# Fitting a helical minibinder to ADP-ribosylation/crystallin J1

How does a small helical protein grip a surface where oily rings and charged groups sit side by side? The target here, ADP-ribosylation/crystallin J1 from Chryseobacterium, presents tryptophans, prolines and aliphatic side chains among acidic residues, on a site built from loops and parts of helices. Covering nonpolar surface is generally favorable, whereas taking water away from a charge is costly unless a partner replaces it. A binder has to balance the two.

Target sequence: MKTTRLYRPVGEKEMVLIIENGYKEFPPRLEWQPIFYPVLDEDYASEIAEKWNTRDEFGNYLGFVTRFDVSEEAANQYPAQNVGARNHNELWVPSEELEAFNQAIVGNIEVIKVFVGNDFKGSTNTEIESLVSALKITTTNP

Starting minibinder, 66 residues: SREAIREFIDEFRKRLRQAFEYLKARGYSRAKIEEYIRKFIENFGKIFGFTDEEIEEIVRRVFAEL

A model of the two together, with the target as the first chain:
Amino acid sequence: MKTTRLYRPVGEKEMVLIIENGYKEFPPRLEWQPIFYPVLDEDYASEIAEKWNTRDEFGNYLGFVTRFDVSEEAANQYPAQNVGARNHNELWVPSEELEAFNQAIVGNIEVIKVFVGNDFKGSTNTEIESLVSALKITTTNP
Amino acid sequence: SREAIREFIDEFRKRLRQAFEYLKARGYSRAKIEEYIRKFIENFGKIFGFTDEEIEEIVRRVFAEL
């Protein structure tokens, strides 16, 4: 089966739901979020996680970069959209179609890096703490 | 504040218009798309600390562009 690799930056609340689902699916969108936006480029997902998720109190100031594979057939239903720089490429999955999109994920959702915001004061979730300890990106500049 | 309202609109207006056109092309009704956009502005505006009056102005300005 041919697959397409995608990335998604998430905060702690979404990450907890991914963990609770056994790393198999992304959670349903909040009622005010009409589109699920996985991205095609790891460096774009990293940019979002580092610059936006780390400043978001709702996500406990953590930016997780997740990586997953989806069937090429499913990915092809959502033509890539460029929304800025050359690597700012996304798929636009309507929230009502996310359940079917999740079923097309092949294998597990993987956490590949974690950005920790300046206001992070710890998590009560032990698996979140383990991910932070294992994958934290704390200094990226010389 | 007025500056914060303008920055919010500038940052998200392109995204909201793109979402509107995309969902319309996929067969979603205008009423349903407008409901999503209004809820987005209301909830995201609260996260940024906008007042009800500021949120209503943002909604009004965004829909004027659609």

Every structure and binding outcome described here is computed, and none is measured. Each variant is compared with its parent, the best design up to that point.

## 1. L23F

Leu23, in the binder's first helix, rests against the target's Ile35 and Pro94. With phenylalanine in its place, the variant ranks about the same, and the parent stays.

The ring reaches the same residues, but the binder shifts. Among other changes, its Ile47 meets target Trp52 while its Phe40 leaves target Trp32. The interface seems to absorb the larger side chain by trading contacts.

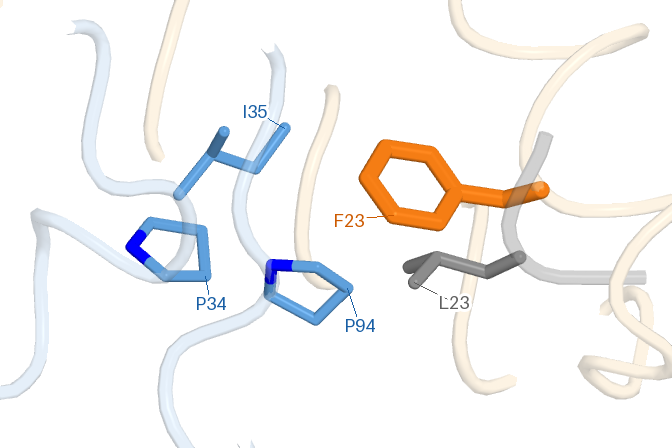
L23F beside target Pro34, Ile35 and Pro94, with the old side chain gray, the new one orange and target residues blue. These views use one predicted model apiece and draw its polar contacts as dashes; the description keeps to bonds found in a majority of the models.

## 2. Y22M

Binder Tyr22 lies against target Trp92 and Pro94 and forms a hydrogen bond to the Trp92 backbone. When it becomes methionine, computed binding goes down.

The variant cannot be placed reliably, so its contacts are unknown. Methionine is nonpolar but has neither a flat ring nor a hydroxyl, and either loss could matter.

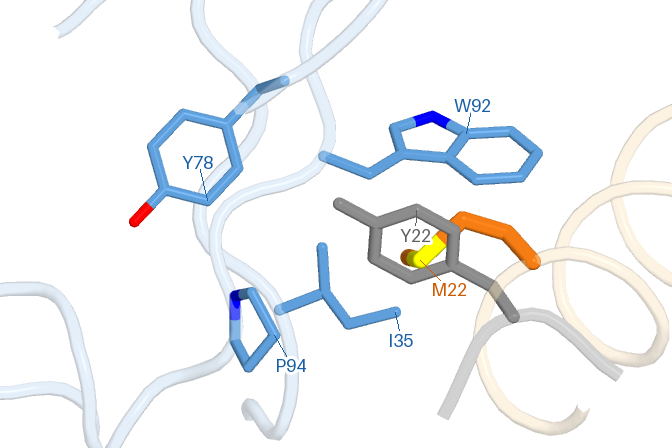
Y22M with target Ile35, Tyr78, Trp92 and Pro94.

## 3. Y22D

Aspartate now replaces the same tyrosine beside target Trp92 and Pro94. This variant is a poorer predicted binder, and Tyr22 is retained.

Again no dependable arrangement emerges. Since neither a nonpolar chain nor a short polar one substitutes, the position probably benefits from tyrosine's combination of aromatic surface and hydrogen bonding.

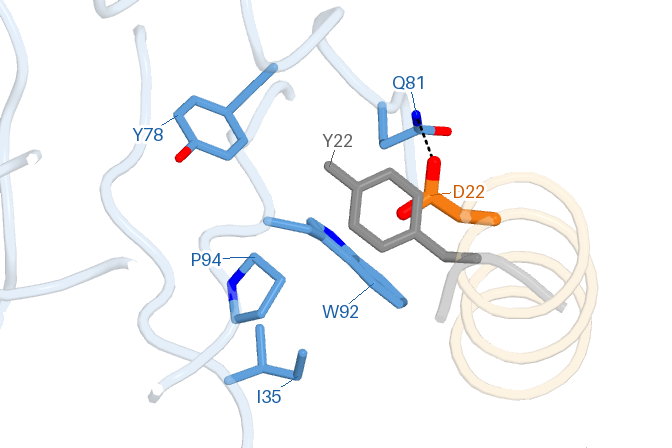
Y22D with target Ile35, Tyr78, Gln81, Trp92 and Pro94.

## 4. R15V

Arg15, on the binder's first helix, touches target Val83 and forms a salt bridge with target Glu90. The valine variant ranks worse and is set aside.

Its position on the target is uncertain. Arginine suits a mixed surface because it carries a charge at the end of a long hydrocarbon stem, and valine plausibly falls short in both reach and charge.

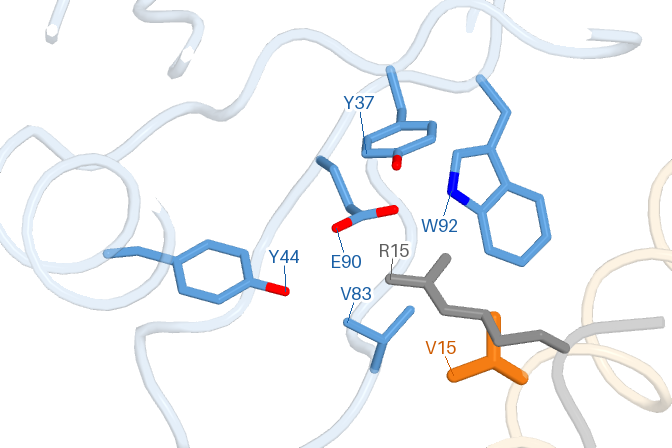
R15V among target Tyr37, Tyr44, Val83, Glu90 and Trp92.

## 5. Q18W

Binder Gln18 leans on target Trp92. Exchanging it for tryptophan leaves computed binding essentially unchanged, so glutamine stays.

The new ring contacts both Trp92 and Val83 of the target. An added contact need not be a net gain, perhaps because positioning a bulky side chain has costs of its own.

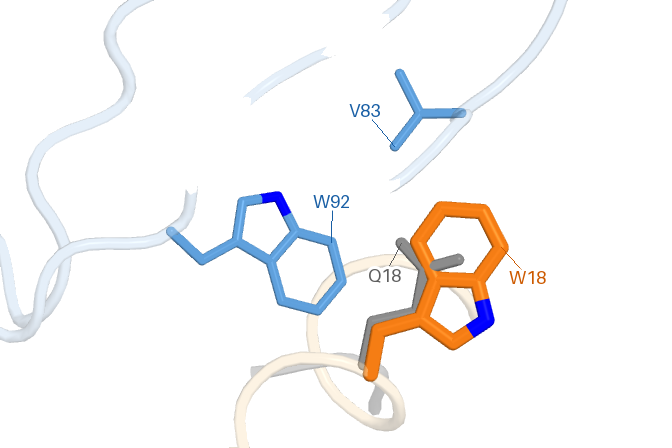
Q18W next to target Val83 and Trp92.

## 6. E11L

Glu11, in the binder's first helix, has no consistent contact with the target. With leucine there, the variant is a far better predicted binder and becomes the parent.

Leu11 meets target Trp52, and the binder repositions. Its Phe12 also reaches Trp52, and its Lys14 hydrogen bonds to the side chain and backbone of target Asn82, while some contacts with target Pro94 and Tyr78 disappear. The gain may owe much to removing a carboxylate, which would be awkward to bring toward an aromatic, partly acidic surface.

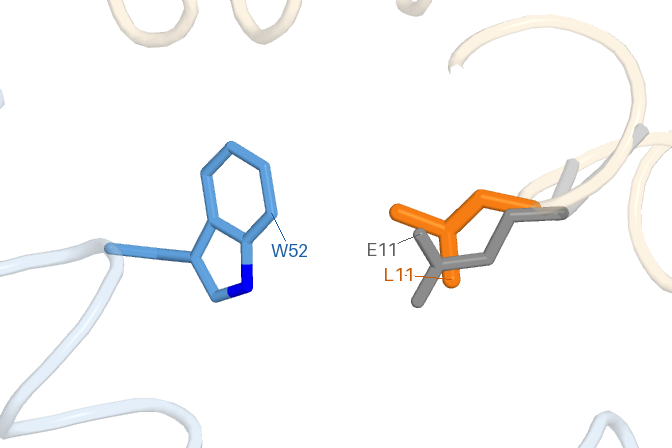
E11L near target Trp52, with the old binder laid onto the new pose.

## 7. I47L

In the new parent, Ile47 of the second helix nestles against target Trp52, Arg55 and Asp56, and its backbone hydrogen bonds to Arg55. Changing it to leucine sends computed binding sharply down, and the mutation is dropped.

No trustworthy placement is found. The two side chains are isomers, so shape is the likely issue: isoleucine branches next to the backbone, and leucine one carbon farther out.

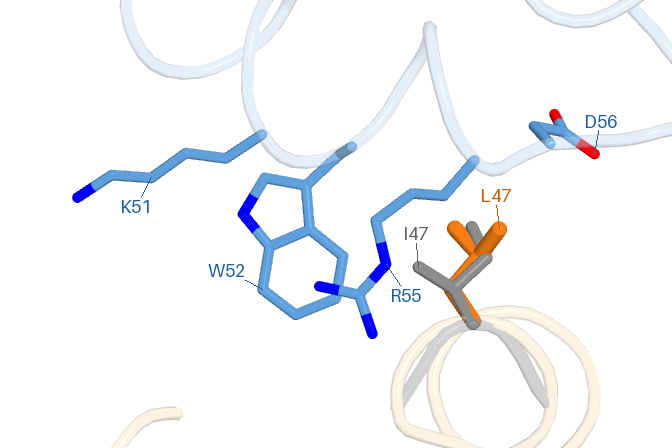
I47L laid onto the parent's pose, with target Lys51, Trp52, Arg55 and Asp56.

## 8. L23V

Binder Leu23 now sits against target Pro34 and Ile35. Shortened to valine, it gives a variant that ranks far worse, so leucine remains.

The prediction does not settle on a clear complex. Phenylalanine is tolerated here, albeit in the earlier parent, which suggests that the side chain needs enough length to reach this loop. Valine's weaker preference for helices may also contribute.

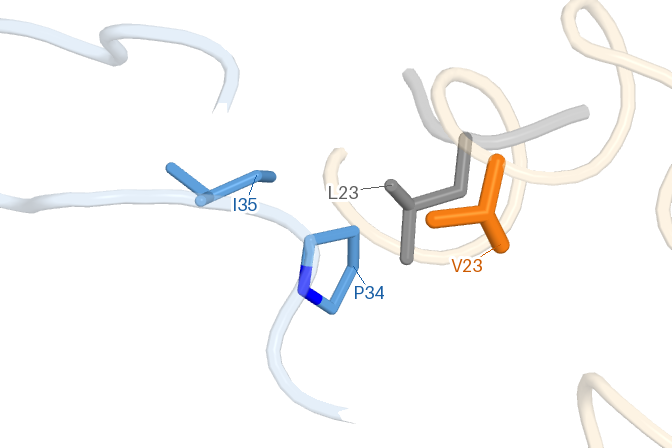
L23V beside target Pro34 and Ile35.

## 9. K39T

Lys39, in the binder's second helix, lies along target Trp32. Threonine at this position makes a poorer predicted binder and is not carried forward.

Thr39 still touches Trp32, but the binder moves. It gains contacts with target Pro94 and Glu96, while its Lys14 loses hold of target Asn82 and Val83. The cost may therefore arise on the other helix, well away from the mutation.

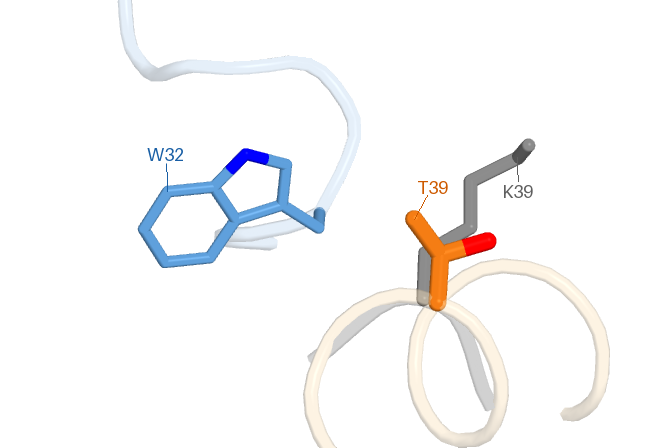
K39T at target Trp32, with the old binder laid onto the new pose.

## 10. L11P

Proline replaces binder Leu11, which contacts target Trp52. The variant ranks about level with the parent, which keeps its leucine.

Pro11 only grazes target Val83. Since direct contact with Trp52 appears dispensable at this position, the benefit of E11L more likely comes from losing glutamate. Proline usually disturbs helices, and the contacts do not explain why it is tolerated here.

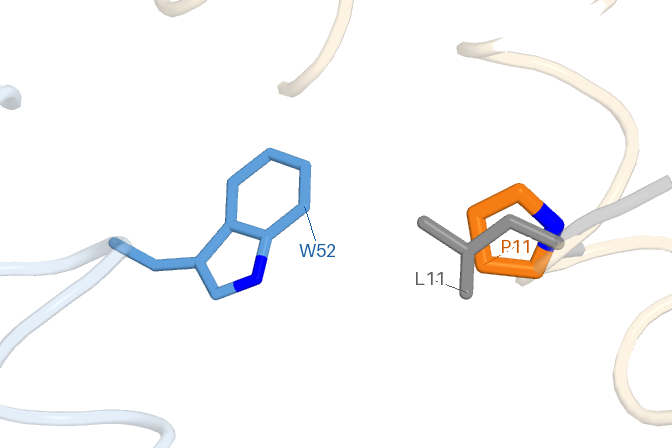
L11P with target Trp52.

## 11. F12I

The neighboring binder residue, Phe12, also presses against target Trp52. On mutation to isoleucine, computed binding goes down steeply, and phenylalanine is kept.

There is no reliable complex to inspect. Isoleucine is hydrophobic too, so the ring's size or flatness probably matters, either against the tryptophan or in supporting the binder's own fold.

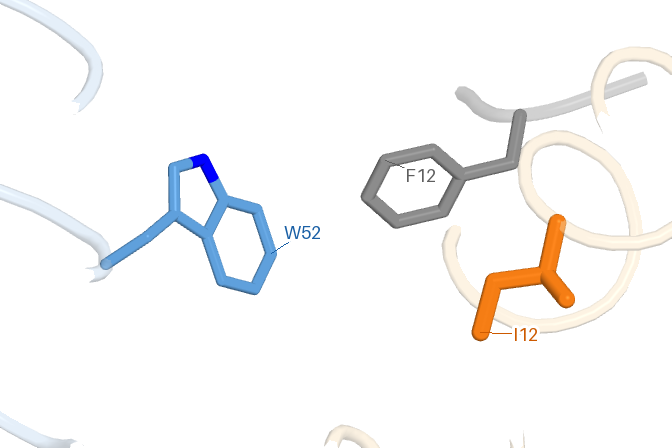
F12I with target Trp52.

## 12. N43L

Binder Asn43, in the second helix, has no stable partner on the target in this parent. The leucine variant is a comparable predicted binder, and the parent is unchanged.

Leu43 merely brushes target Asp56. A nonpolar side chain presumably gains little when the only thing within reach is an acidic residue.

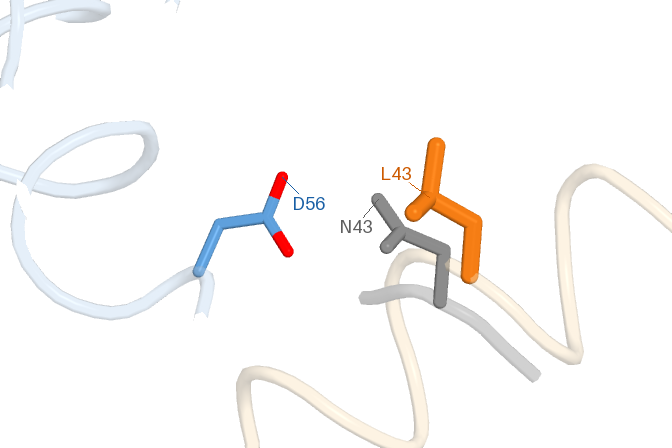
N43L near target Asp56.

## 13. I47W

Tryptophan takes the place of binder Ile47 against target Trp52, Arg55 and Asp56. The variant ranks far worse and is discarded.

Its binding geometry remains unresolved. An indole could in principle pair with tryptophan or arginine, but this spot, already sensitive to branching, probably cannot accommodate such a broad, rigid group.

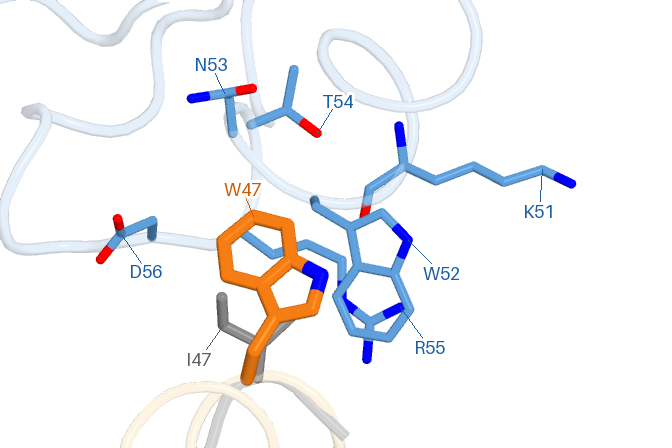
I47W laid onto the parent's pose, with target residues Lys51 through Asp56.

## 14. E35I

Glu35, in the binder's second helix, makes only glancing contact with target Trp32. With isoleucine there, computed binding holds roughly steady, and the mutation is not adopted.

Ile35 is just as marginal a neighbor of Trp32, and binder Phe12 loses its contact with target Trp52 without evident cost. Whether removing a glutamate helps seems to depend on where it sits.

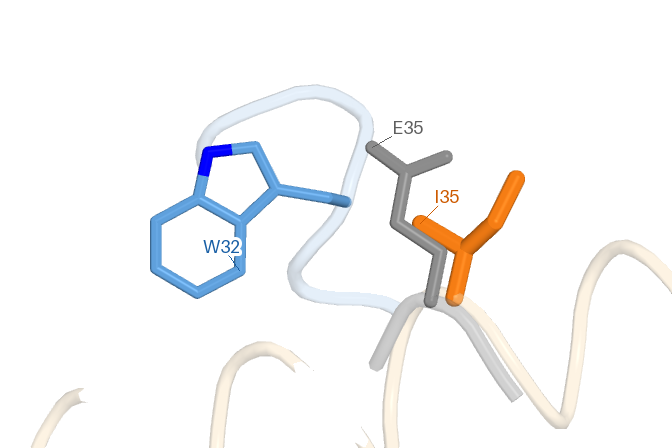
E35I beside target Trp32.

## 15. I47M

Methionine, flexible and unbranched, replaces binder Ile47 at target Trp52, Arg55 and Asp56. The result is a far poorer predicted binder, so isoleucine stays.

This variant also lacks a convincing placement. An isomer, a large aromatic and a pliable chain all fare badly here, which points to a need for isoleucine's particular shape in addition to its hydrophobicity.

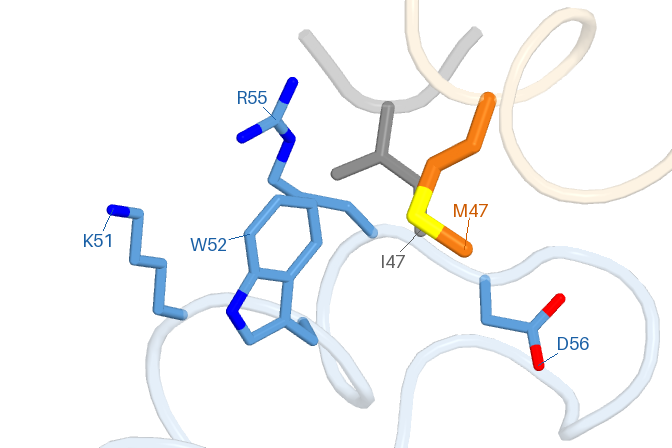
I47M with target Lys51, Trp52, Arg55 and Asp56.

## 16. E35W

Binder Glu35, at the fringe of target Trp32, now becomes tryptophan. The ranking is much the same, and the parent stands.

Trp35 does make real contact with target Glu31 and Trp32, while binder Tyr28 parts from target Pro34. These changes may offset each other, or this peripheral position may simply contribute little, as the isoleucine variant also suggests.

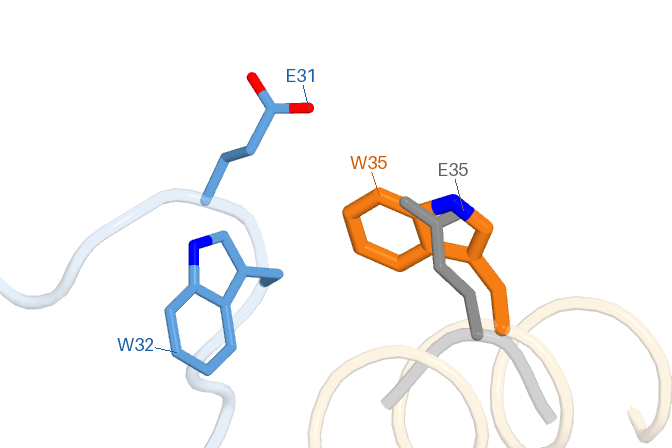
E35W beside target Glu31 and Trp32.

## 17. A19M

Ala19, in the binder's first helix, touches target Trp92. When it is lengthened to methionine, computed binding goes up greatly, and E11L/A19M becomes the parent.

Met19 has the same partner, and the only change noted elsewhere is that binder Tyr28 leaves target Pro34. The list of partners alone therefore does not explain the gain. A likely reason is that the longer chain and its polarizable sulfur cover the indole more fully than a methyl group can.

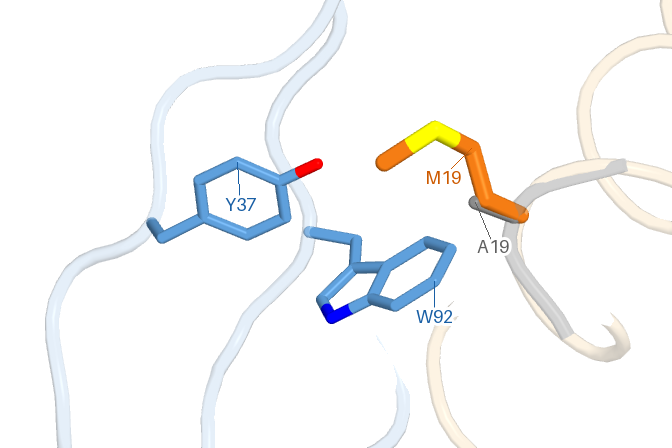
A19M with target Tyr37 and Trp92.

## 18. L11R

In this parent, Leu11 still rests on target Trp52. Substituting arginine gives a similar predicted binder, so leucine is retained.

Arg11 lightly skims target Tyr44, Glu47, Trp52 and His88, and binder Gln18 picks up target Val83. Proline and arginine each match leucine despite very different chemistry, which supports the idea that avoiding glutamate's negative charge is what counts here.

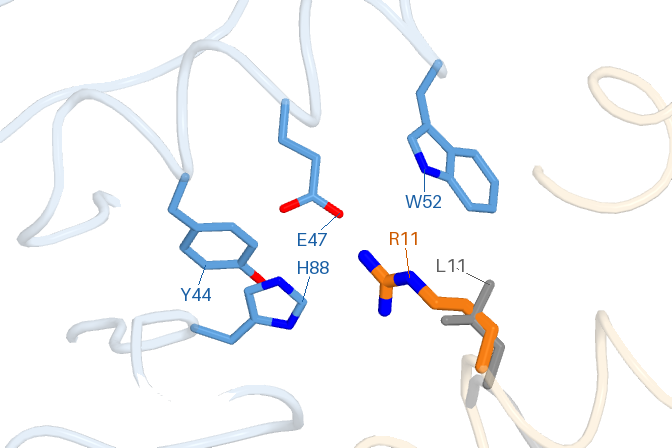
L11R among target Tyr44, Glu47, Trp52 and His88.

## 19. F48A

Phe48, in the binder's second helix, contacts target Trp52. With this side chain trimmed to alanine, the variant ranks better and becomes the parent.

Ala48 still touches Trp52. Several binder side chains gather around that tryptophan, so removing a ring may relieve crowding, although the contacts do not show this directly.

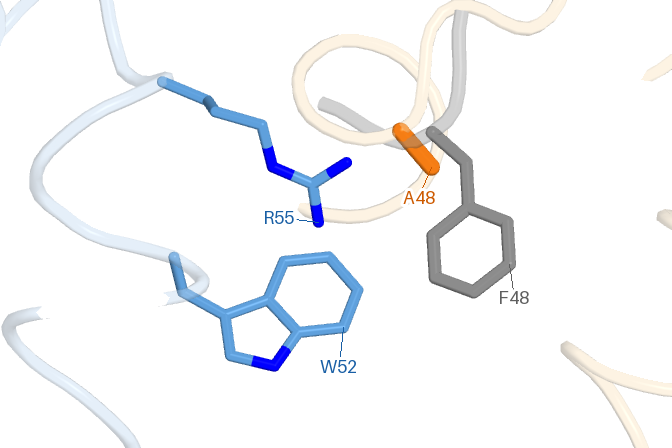
F48A beside target Trp52 and Arg55.

## The resulting design

The best design overall carries E11L/A19M/F48A. It ranks far better than the starting minibinder, and its interface is predicted with confidence.

Final sequence: SREAIREFIDLFRKRLRQMFEYLKARGYSRAKIEEYIRKFIENFGKIAGFTDEEIEEIVRRVFAEL

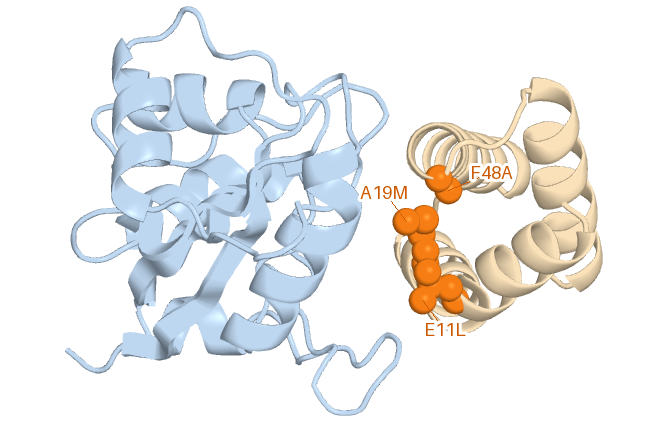
The final complex, with the target pale blue, the binder pale orange and side chains that differ from the start as orange spheres.

## What this target wants from a binder

The predictions favor well-fitted nonpolar surfaces around two target tryptophans. Trp52 is surrounded by binder Leu11, Phe12, Phe44, Ile47 and Ala48. The preferred choices are an aromatic ring at 12, isoleucine specifically at 47, and a small side chain at 48. Position 11 accepts varied replacements for glutamate, and Phe44 is untested.

At target Trp92, the predictions favor methionine over alanine at binder position 19, together with a tyrosine at 22 that supplies both a ring and a hydrogen bond to the target backbone. Nearby, binder position 23 appears to need a nonpolar side chain longer than valine to reach target Pro34 and Ile35.

Long, positively charged side chains complete the modelled interface. Binder Arg15, paired with target Glu90, and binder Lys39, against target Trp32, both outrank the shorter replacements tried. Binder Lys14 hydrogen bonds to target Asn82, and binder Arg26 pairs with target Glu96 and Glu97, though neither is tested by mutation.

The predictions argue against glutamate at binder position 11, against shortening the side chains at 15, 22, 23 or 39, and against treating hydrophobic residues as interchangeable at 12 or 47. Extra nonpolar surface at 18, 35 or 43 brings no clear computed benefit, so the size and shape of a side chain appear to matter more than how many target residues it touches.